Nanobody variants against Vibrio TusB

The target was the sulfurtransferase complex subunit TusB from Vibrio: MLHLIKSSHALEEALLLCTASDAIVLLEEAVYAATSVHPLRSLLPKQGVYVLHADVLARGLESRLSTNIPIVDYHQLVDLTVEHSPSLTWS

The starting nanobody, numbered sequentially along its chain, was: EVQLLESGGGEVQPGGSLRLSCAASGFTVSDYDMSWYRQAPGKQREWVSIIYTDGYTDYAESVKGRFTISRDNAKNTLYLQMSSLRAEDTAVYYCARHNPDLGDPDGPAVDYWGQGTLVTVKP

Modelled complex:
């Protein structure tokens, strides 16, 4: 299953339902959770977590992301939705 | 010399409100991501809220909707407005400055702590 997470509020709830085979994509304001300073970053799984490049750029966060979280473009996001079907969106 | 000086703690009835202040010196508050943490007796220190340099704010779920982080750049001061206080909010509250080291985004998250201010919510 792919979890599309759009806010930090939704992240804590989504992680309760996330299994080891699931993947997570951080979108919109949820991309702040990928920054090295964000306290919720420690809750993220070590693998299967991605962040959308467009949302990082829009917020000027490129230099502030944790190095352990892969950055994906829209093409790669589509590939993830196919690999981890079905998708669930969290707001 | 970097210093963080908290004030505004005290005793309050359930449902009451307090505003905590953190006077910063040796740096400009708006240049850093800033947080509030708290530690209840016998528990680990826990995150409460963060404000980023761009003004984005975030909150621990337990305080969301009740607490508001803000800053006053003219006074170089960070604030935590607390409302609808509950007994479980009783703790020592700490102001924290986040590490500005952009060369190592995986480095320590907090580089300076205040001394703390006690908030007691009466039973």
């Amino acid at each position: 299953m792919l979890h599309l997470i759009k806010s930090s509020h939704a992240l804590e709830e989504a992680l309760l339902l996330c299994t080891a085979s699931d993947a997570i994509v951080l979108l919109e304001e949820a991309v702040y959770a990928a920054t090295s300073v964000h306290p919720l970053r420690s809750l993220l799984p070590k693998q299967g977590v991605y962040v959308l490049h467009a949302d990082v750029l829009a917020r000027g966060l490129e230099s502030r992301l944790s190095t352990n979280i892969p950055i994906v473009d829209y093409h790669q996001l589509v590939d993830l939705t196919v690999e981890h079907s079905p998708s669930l969106t969290w707001s | 010399e970097v210093q963080l000086l908290e004030s505004g703690g005290g005793e309050v009835q359930p449902g009451g409100s307090l505003r905590l202040s953190c006077a910063a010196s040796g740096f400009t508050v708006s240049d850093y991501d800033m947080s509030w943490y708290r530690q209840a007796p016998g528990k680990q220190r826990e995150w409460v809220s963060i404000i980023y340099t761009d003004g984005y704010t975030d909150y621990a779920e337990s305080v969301k909707g009740r607490f508001t982080i803000s800053r006053d750049n003219a006074k170089n001061t960070l604030y935590l407005q607390m409302s609808s206080l509950r007994a479980e909010d009783t703790a020592v509250y700490y102001c924290a400055r986040h590490n500005p080291d952009l060369g190592d985004p995986d480095g320590p998250a907090v580089d300076y702590w205040g001394q703390g201010t006690l908030v007691t919510v009466k039973p």

Nothing here was measured; every structure and outcome is a computed prediction.

Trial 1 put p.Asp58Ser into CDR2, and the binder was predicted to fall far below the starting design, which stayed the template (the best design so far). Binder Asp58 had hydrogen-bonded to target Ser8 and His38. The variant had no reliable pose, but a shorter, neutral serine probably could not span those partners as the carboxylate did.

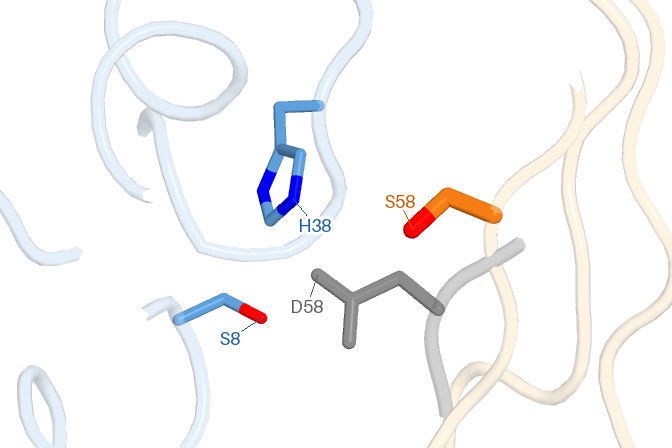
Binder edit p.Asp58Ser beside target Ser8 and His38, with the old side chain gray, the new one orange and target residues blue. Only one of the repeated predictions is pictured each time, with dashes for its possible hydrogen bonds; some don't hold up in repeat predictions, and the text doesn't count them.

Trial 2 combined p.Asp54Val and p.Asp58Asn, and predicted affinity dropped steeply. In CDR2, Asp54 had hydrogen-bonded to and rested against target Tyr32. Valine cannot make that bond, while asparagine at 58 keeps aspartate's shape without its charge. No convincing complex emerged, and either edit could have been responsible.

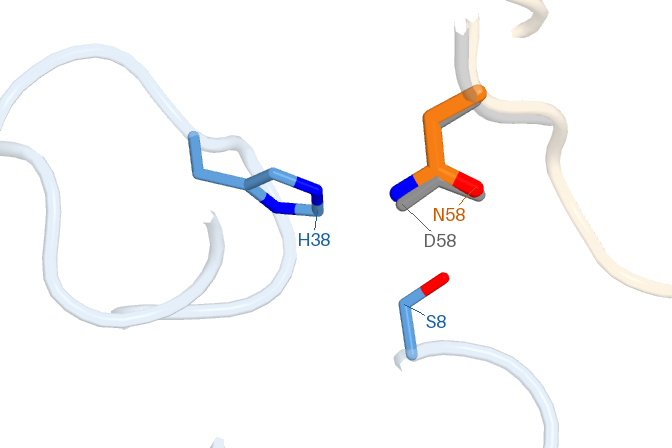
Binder edit p.Asp58Asn, overlaid on the template's pose, near target Ser8 and His38.

In trial 3, the computed effect of p.Tyr56Lys with p.Leu102Glu was strongly unfavorable. Tyr56 in CDR2 had lain against target Glu29 and Tyr32, and Leu102 in CDR3 against target Arg64. The new charges looked complementary to Glu29 and Arg64, yet the binder could not be placed reliably. Perhaps the lost packing mattered more than any possible ion pair.

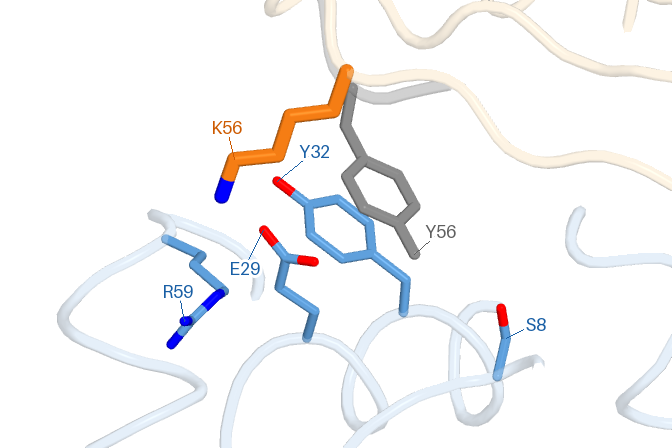
Binder edit p.Tyr56Lys, overlaid on the template's pose, near target Ser8, Glu29, Tyr32 and Arg59.

The way I see it, p.Ile50Lys in trial 4 was a large loss for predicted binding. Ile50 in CDR2 had only grazed target Val37 and Pro39. The variant's pose was uncertain, but I suspect a long, charged side chain was costly beside those nonpolar residues.

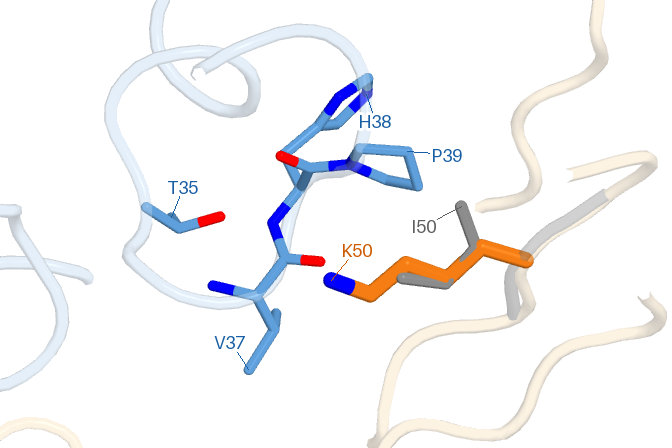
Binder edit p.Ile50Lys, overlaid on the template's pose, near target Thr35, Val37, His38 and Pro39.

With p.Asp106Arg in place for trial 5, the modelled binder underperformed the template. Asp106 in CDR3 had no lasting target contact and the variant had no dependable pose, so contacts did not explain this. Repulsion from nearby target Arg41 is one guess.

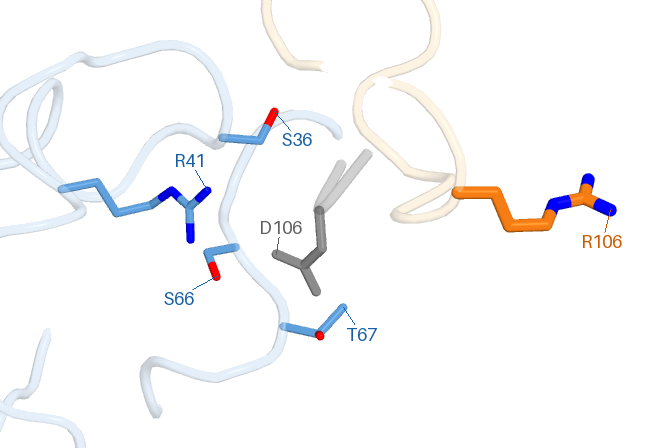
Binder edit p.Asp106Arg, overlaid on the template's pose, near target Ser36, Arg41, Ser66 and Thr67.

Trial 6 paired p.Tyr56Ile with p.Pro105Ser, and predicted affinity fell sharply. Pro105 in CDR3 had merely brushed target Thr67, whereas binder Tyr56 had offered a flat ring to target Glu29 and Tyr32. Branched isoleucine may have replaced that ring poorly, though paired edits and an unresolved pose left the cause open.

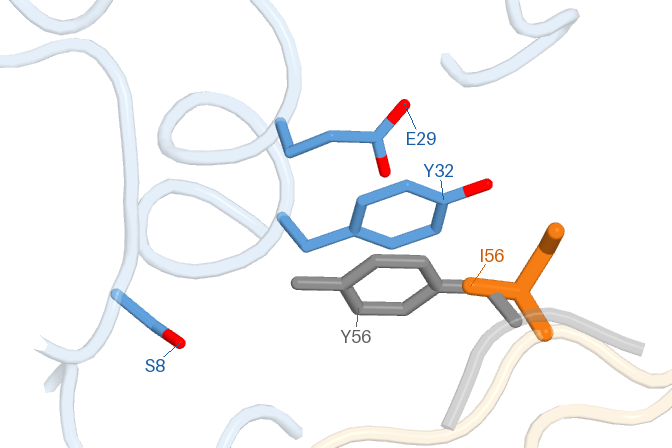
Binder edit p.Tyr56Ile beside target Ser8, Glu29 and Tyr32.

For p.Asp104Glu with p.Pro105Leu, in trial 7, the computed effect was roughly null, and the template stayed. Binder Asp104 had lacked a steady partner, while the longer Glu104 made a salt bridge to target Arg41 and a hydrogen bond to target Asn68. Binder Leu105 lost the proline's faint touch on target Thr67. New polar contacts may do little more than repay the cost of shedding water.

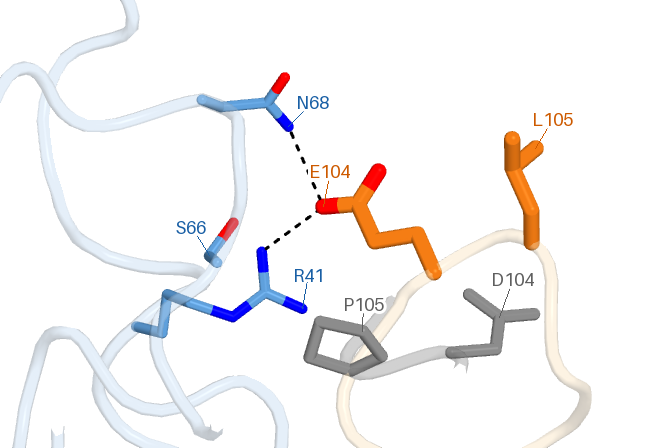
Binder edits p.Asp104Glu and p.Pro105Leu, with the template overlaid on the new pose, near target Arg41, Ser66 and Asn68.

I read trial 8, p.Tyr56Val plus p.Asp106Ser, as a heavy loss for predicted binding. No trustworthy pose came out. Valine offers much less surface than tyrosine to target Glu29 and Tyr32, although removing the charge at binder position 106 could also have contributed.

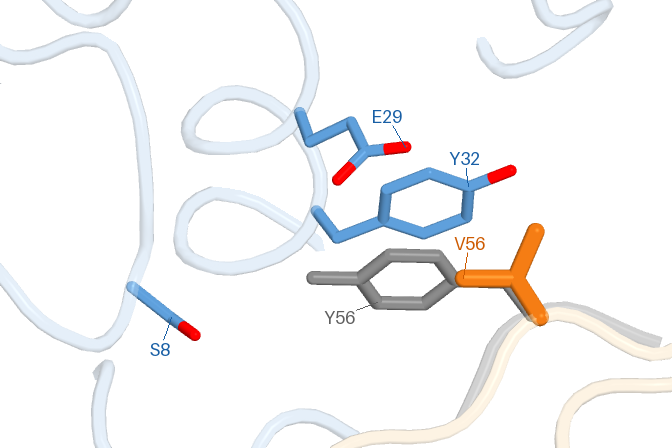
Binder edit p.Tyr56Val, overlaid on the template's pose, near target Ser8, Glu29 and Tyr32.

Carrying p.Asp54Leu and p.Asp58His, the trial 9 binder was predicted to trail the template by a wide margin. It gave up the carboxylates that had bonded to target Tyr32, Ser8 and His38, and its placement was unclear. Histidine can form hydrogen bonds, but may have had the wrong size and charge for this spot.

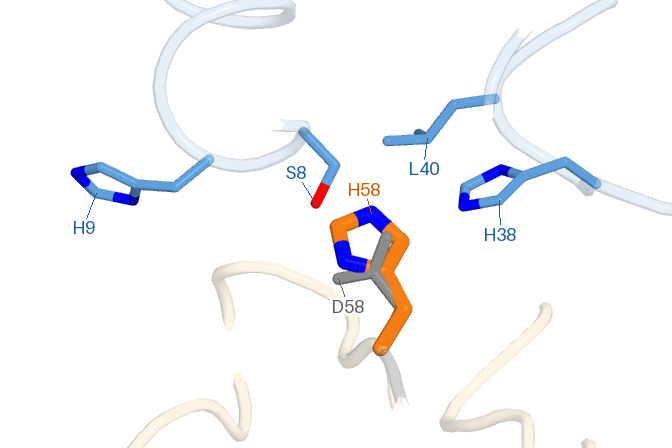
Binder edit p.Asp58His, overlaid on the template's pose, near target Ser8, His9, His38 and Leu40.

Trial 10 combined p.Tyr56Trp and p.Pro105Ile, and predicted affinity went up. Binder Trp56 kept the aromatic packing against target Glu29 and Tyr32 and added a hydrogen bond to Glu29, presumably through its indole NH. Binder position 105 traded a light touch on target Thr67 for one on Arg41. Neither edit was tested alone, and both entered the template.

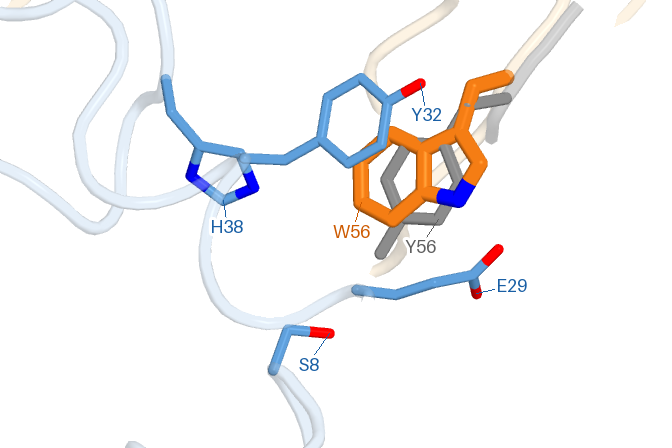
Binder edit p.Tyr56Trp beside target Ser8, Glu29, Tyr32 and His38.

In trial 11, p.Trp56Tyr with p.Ala109Glu had an unfavorable computed effect. Binder Tyr56 kept its packing but lost the hydrogen bond to target Glu29. Ala109 in CDR3 had sat against target Val37, whereas glutamate only skimmed Ser36 and Val37, plausibly a poor match for the nonpolar valine. A new contact between binder Lys64 and target His9 did not make up the difference.

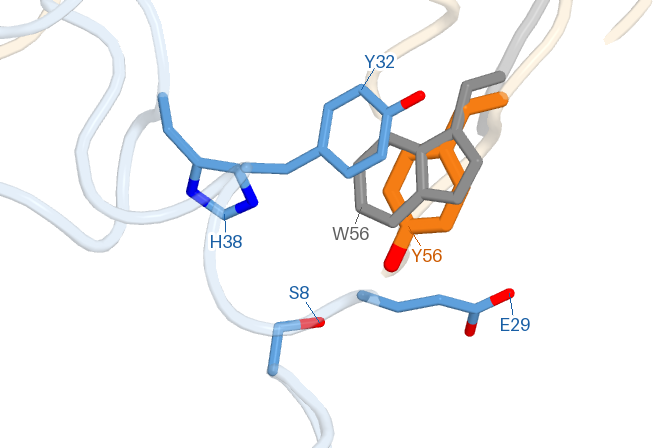
Binder edit p.Trp56Tyr beside target Ser8, Glu29, Tyr32 and His38.

To my eye, p.Tyr52Thr with p.His98Phe in trial 12 was a major loss for predicted binding. Tyr52 in CDR2 had nestled among target Tyr32, Thr35, Val37 and His38, hydrogen-bonding to Thr35 and the Tyr32 backbone. His98 in CDR3 had leaned on target Val37. Threonine was probably too small to stand in for tyrosine, but without a credible pose I could not exclude crowding by the phenylalanine.

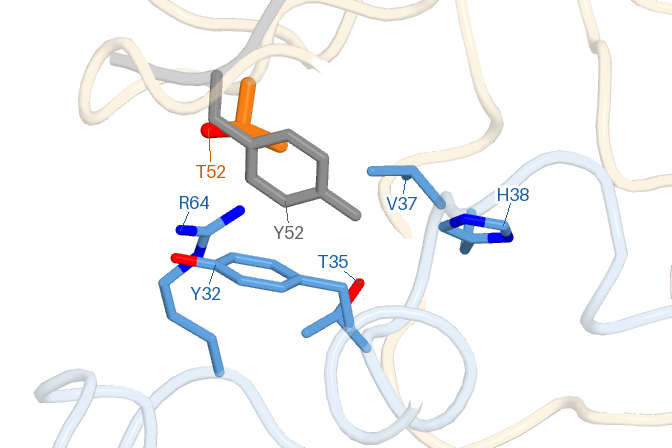
Binder edit p.Tyr52Thr beside target Tyr32, Thr35, Val37, His38 and Arg64.

With p.Ile105Ala in trial 13, the modelled binder roughly matched the template. Both side chains only grazed target Arg41, suggesting that bulk here mattered little. The template kept Ile105.

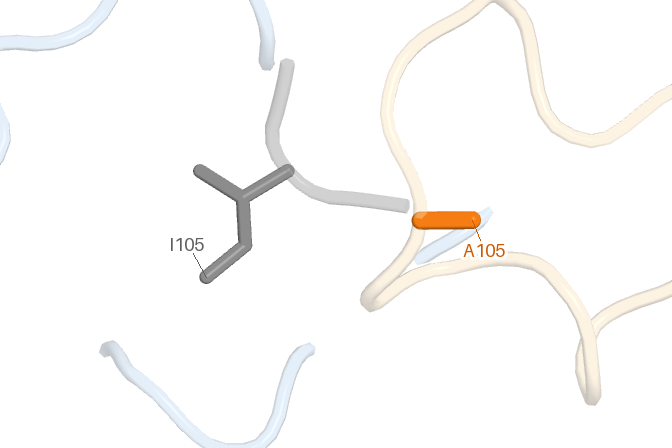
Binder edit p.Ile105Ala, with the template overlaid on the new pose and no target residue close enough to draw.

Trial 14 made p.Pro100Glu in CDR3, and predicted affinity rose. Binder Pro100 had contacted target Val37 and made a backbone hydrogen bond to target Ser36. Glutamate gave up that bond, stayed against Val37 and formed a salt bridge with target Arg64, already a partner of binder Asp33. The added charge pairing likely explained the gain, and Glu100 joined the template.

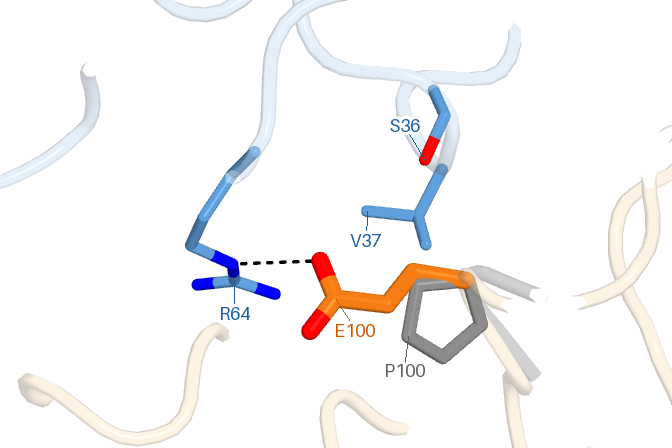
Binder edit p.Pro100Glu beside target Ser36, Val37 and Arg64.

In trial 15, the computed effect of p.Trp56Tyr with p.His98Leu was favorable. Binder position 56 lost its hydrogen bond to target Glu29 and the contact it by then had with target His38, but still lay against Glu29 and Tyr32. Binder Leu98 met target Val37, as histidine had. A nonpolar leucine may suit that valine better, though the edit was never isolated. Both edits went into the template.

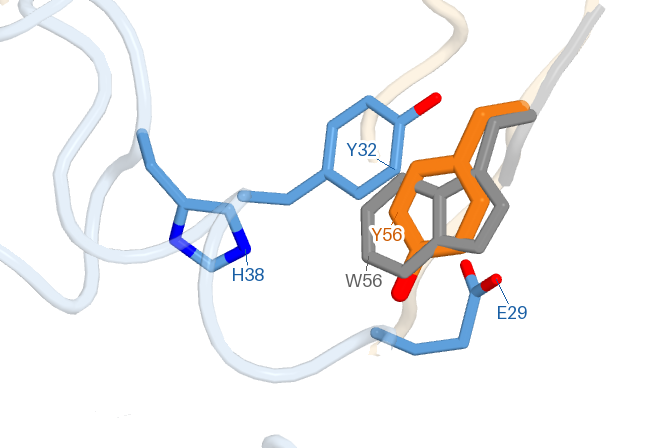
Binder edit p.Trp56Tyr beside target Glu29, Tyr32 and His38.

I would call trial 16, p.Tyr56Leu plus p.Gly103Tyr, a large loss for predicted binding. Leucine removed the ring facing target Glu29 and Tyr32, while tyrosine replaced a CDR3 glycine whose backbone had hydrogen-bonded to target Arg41. The variant found no well-defined pose; poorer packing, a distorted loop or both could have been the reason.

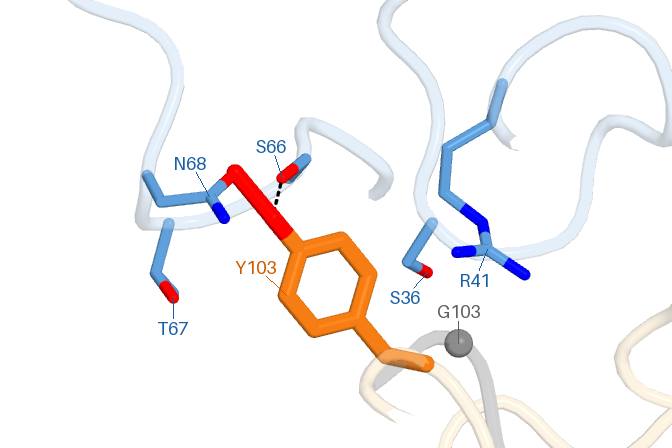
Binder edit p.Gly103Tyr beside target Ser36, Arg41, Ser66, Thr67 and Asn68.

With p.Gly103Gln and p.Asp104Tyr in trial 17, the binder was predicted to underperform the template. Binder Gln103 settled against target Ser36, but the backbone bonds from binder positions 103 and 107 to target Arg41 disappeared. Binder Tyr104 held no steady contact where aspartate had brushed target Thr67 and Asn68. I infer that the loop shifted, possibly because it needed glycine's flexibility.

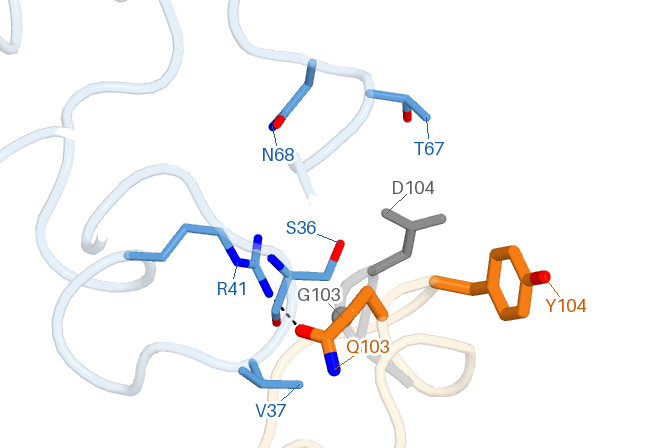
Binder edits p.Gly103Gln and p.Asp104Tyr beside target Ser36, Val37, Arg41, Thr67 and Asn68.

The best design overall came from trial 15 and ranked far above the start in predicted binding. It differed from the start by p.His98Leu, p.Pro100Glu and p.Pro105Ile: EVQLLESGGGEVQPGGSLRLSCAASGFTVSDYDMSWYRQAPGKQREWVSIIYTDGYTDYAESVKGRFTISRDNAKNTLYLQMSSLRAEDTAVYYCARLNEDLGDIDGPAVDYWGQGTLVTVKP

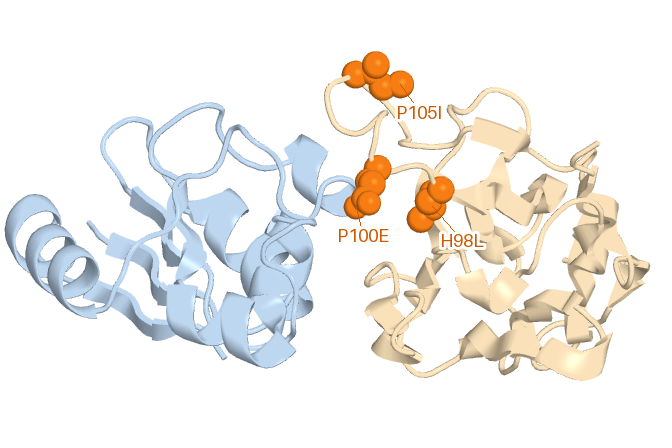
The whole final complex, with the target pale blue, the binder pale orange and the side chains that differ from the start as orange spheres.

For this target, the predictions favored nonpolar and aromatic cover over the stretch from Val37 to Leu40. Binder Ile50 and Leu98 met target Val37, framework Trp47 covered target His38, Pro39 and Leu40, and binder Tyr52 combined packing with hydrogen bonds to target Tyr32 and Thr35. Binder position 56 did best with tyrosine or tryptophan against target Glu29 and Tyr32. Every nonaromatic replacement there fared far worse, though always alongside another edit.

Around that patch, the predictions favored acidic binder side chains: Asp58 for target Ser8 and His38, Asp54 for target Tyr32, and Asp33 and Glu100 for target Arg64. They also favored keeping binder Gly103 and Gly107, whose backbones held target Arg41, while binder position 105 seemed tolerant. On the same computed evidence, I would avoid shrinking the binder's aromatics at 52 and 56, replacing Asp58, adding bulk at 103, or putting a positive charge at 50 or 106.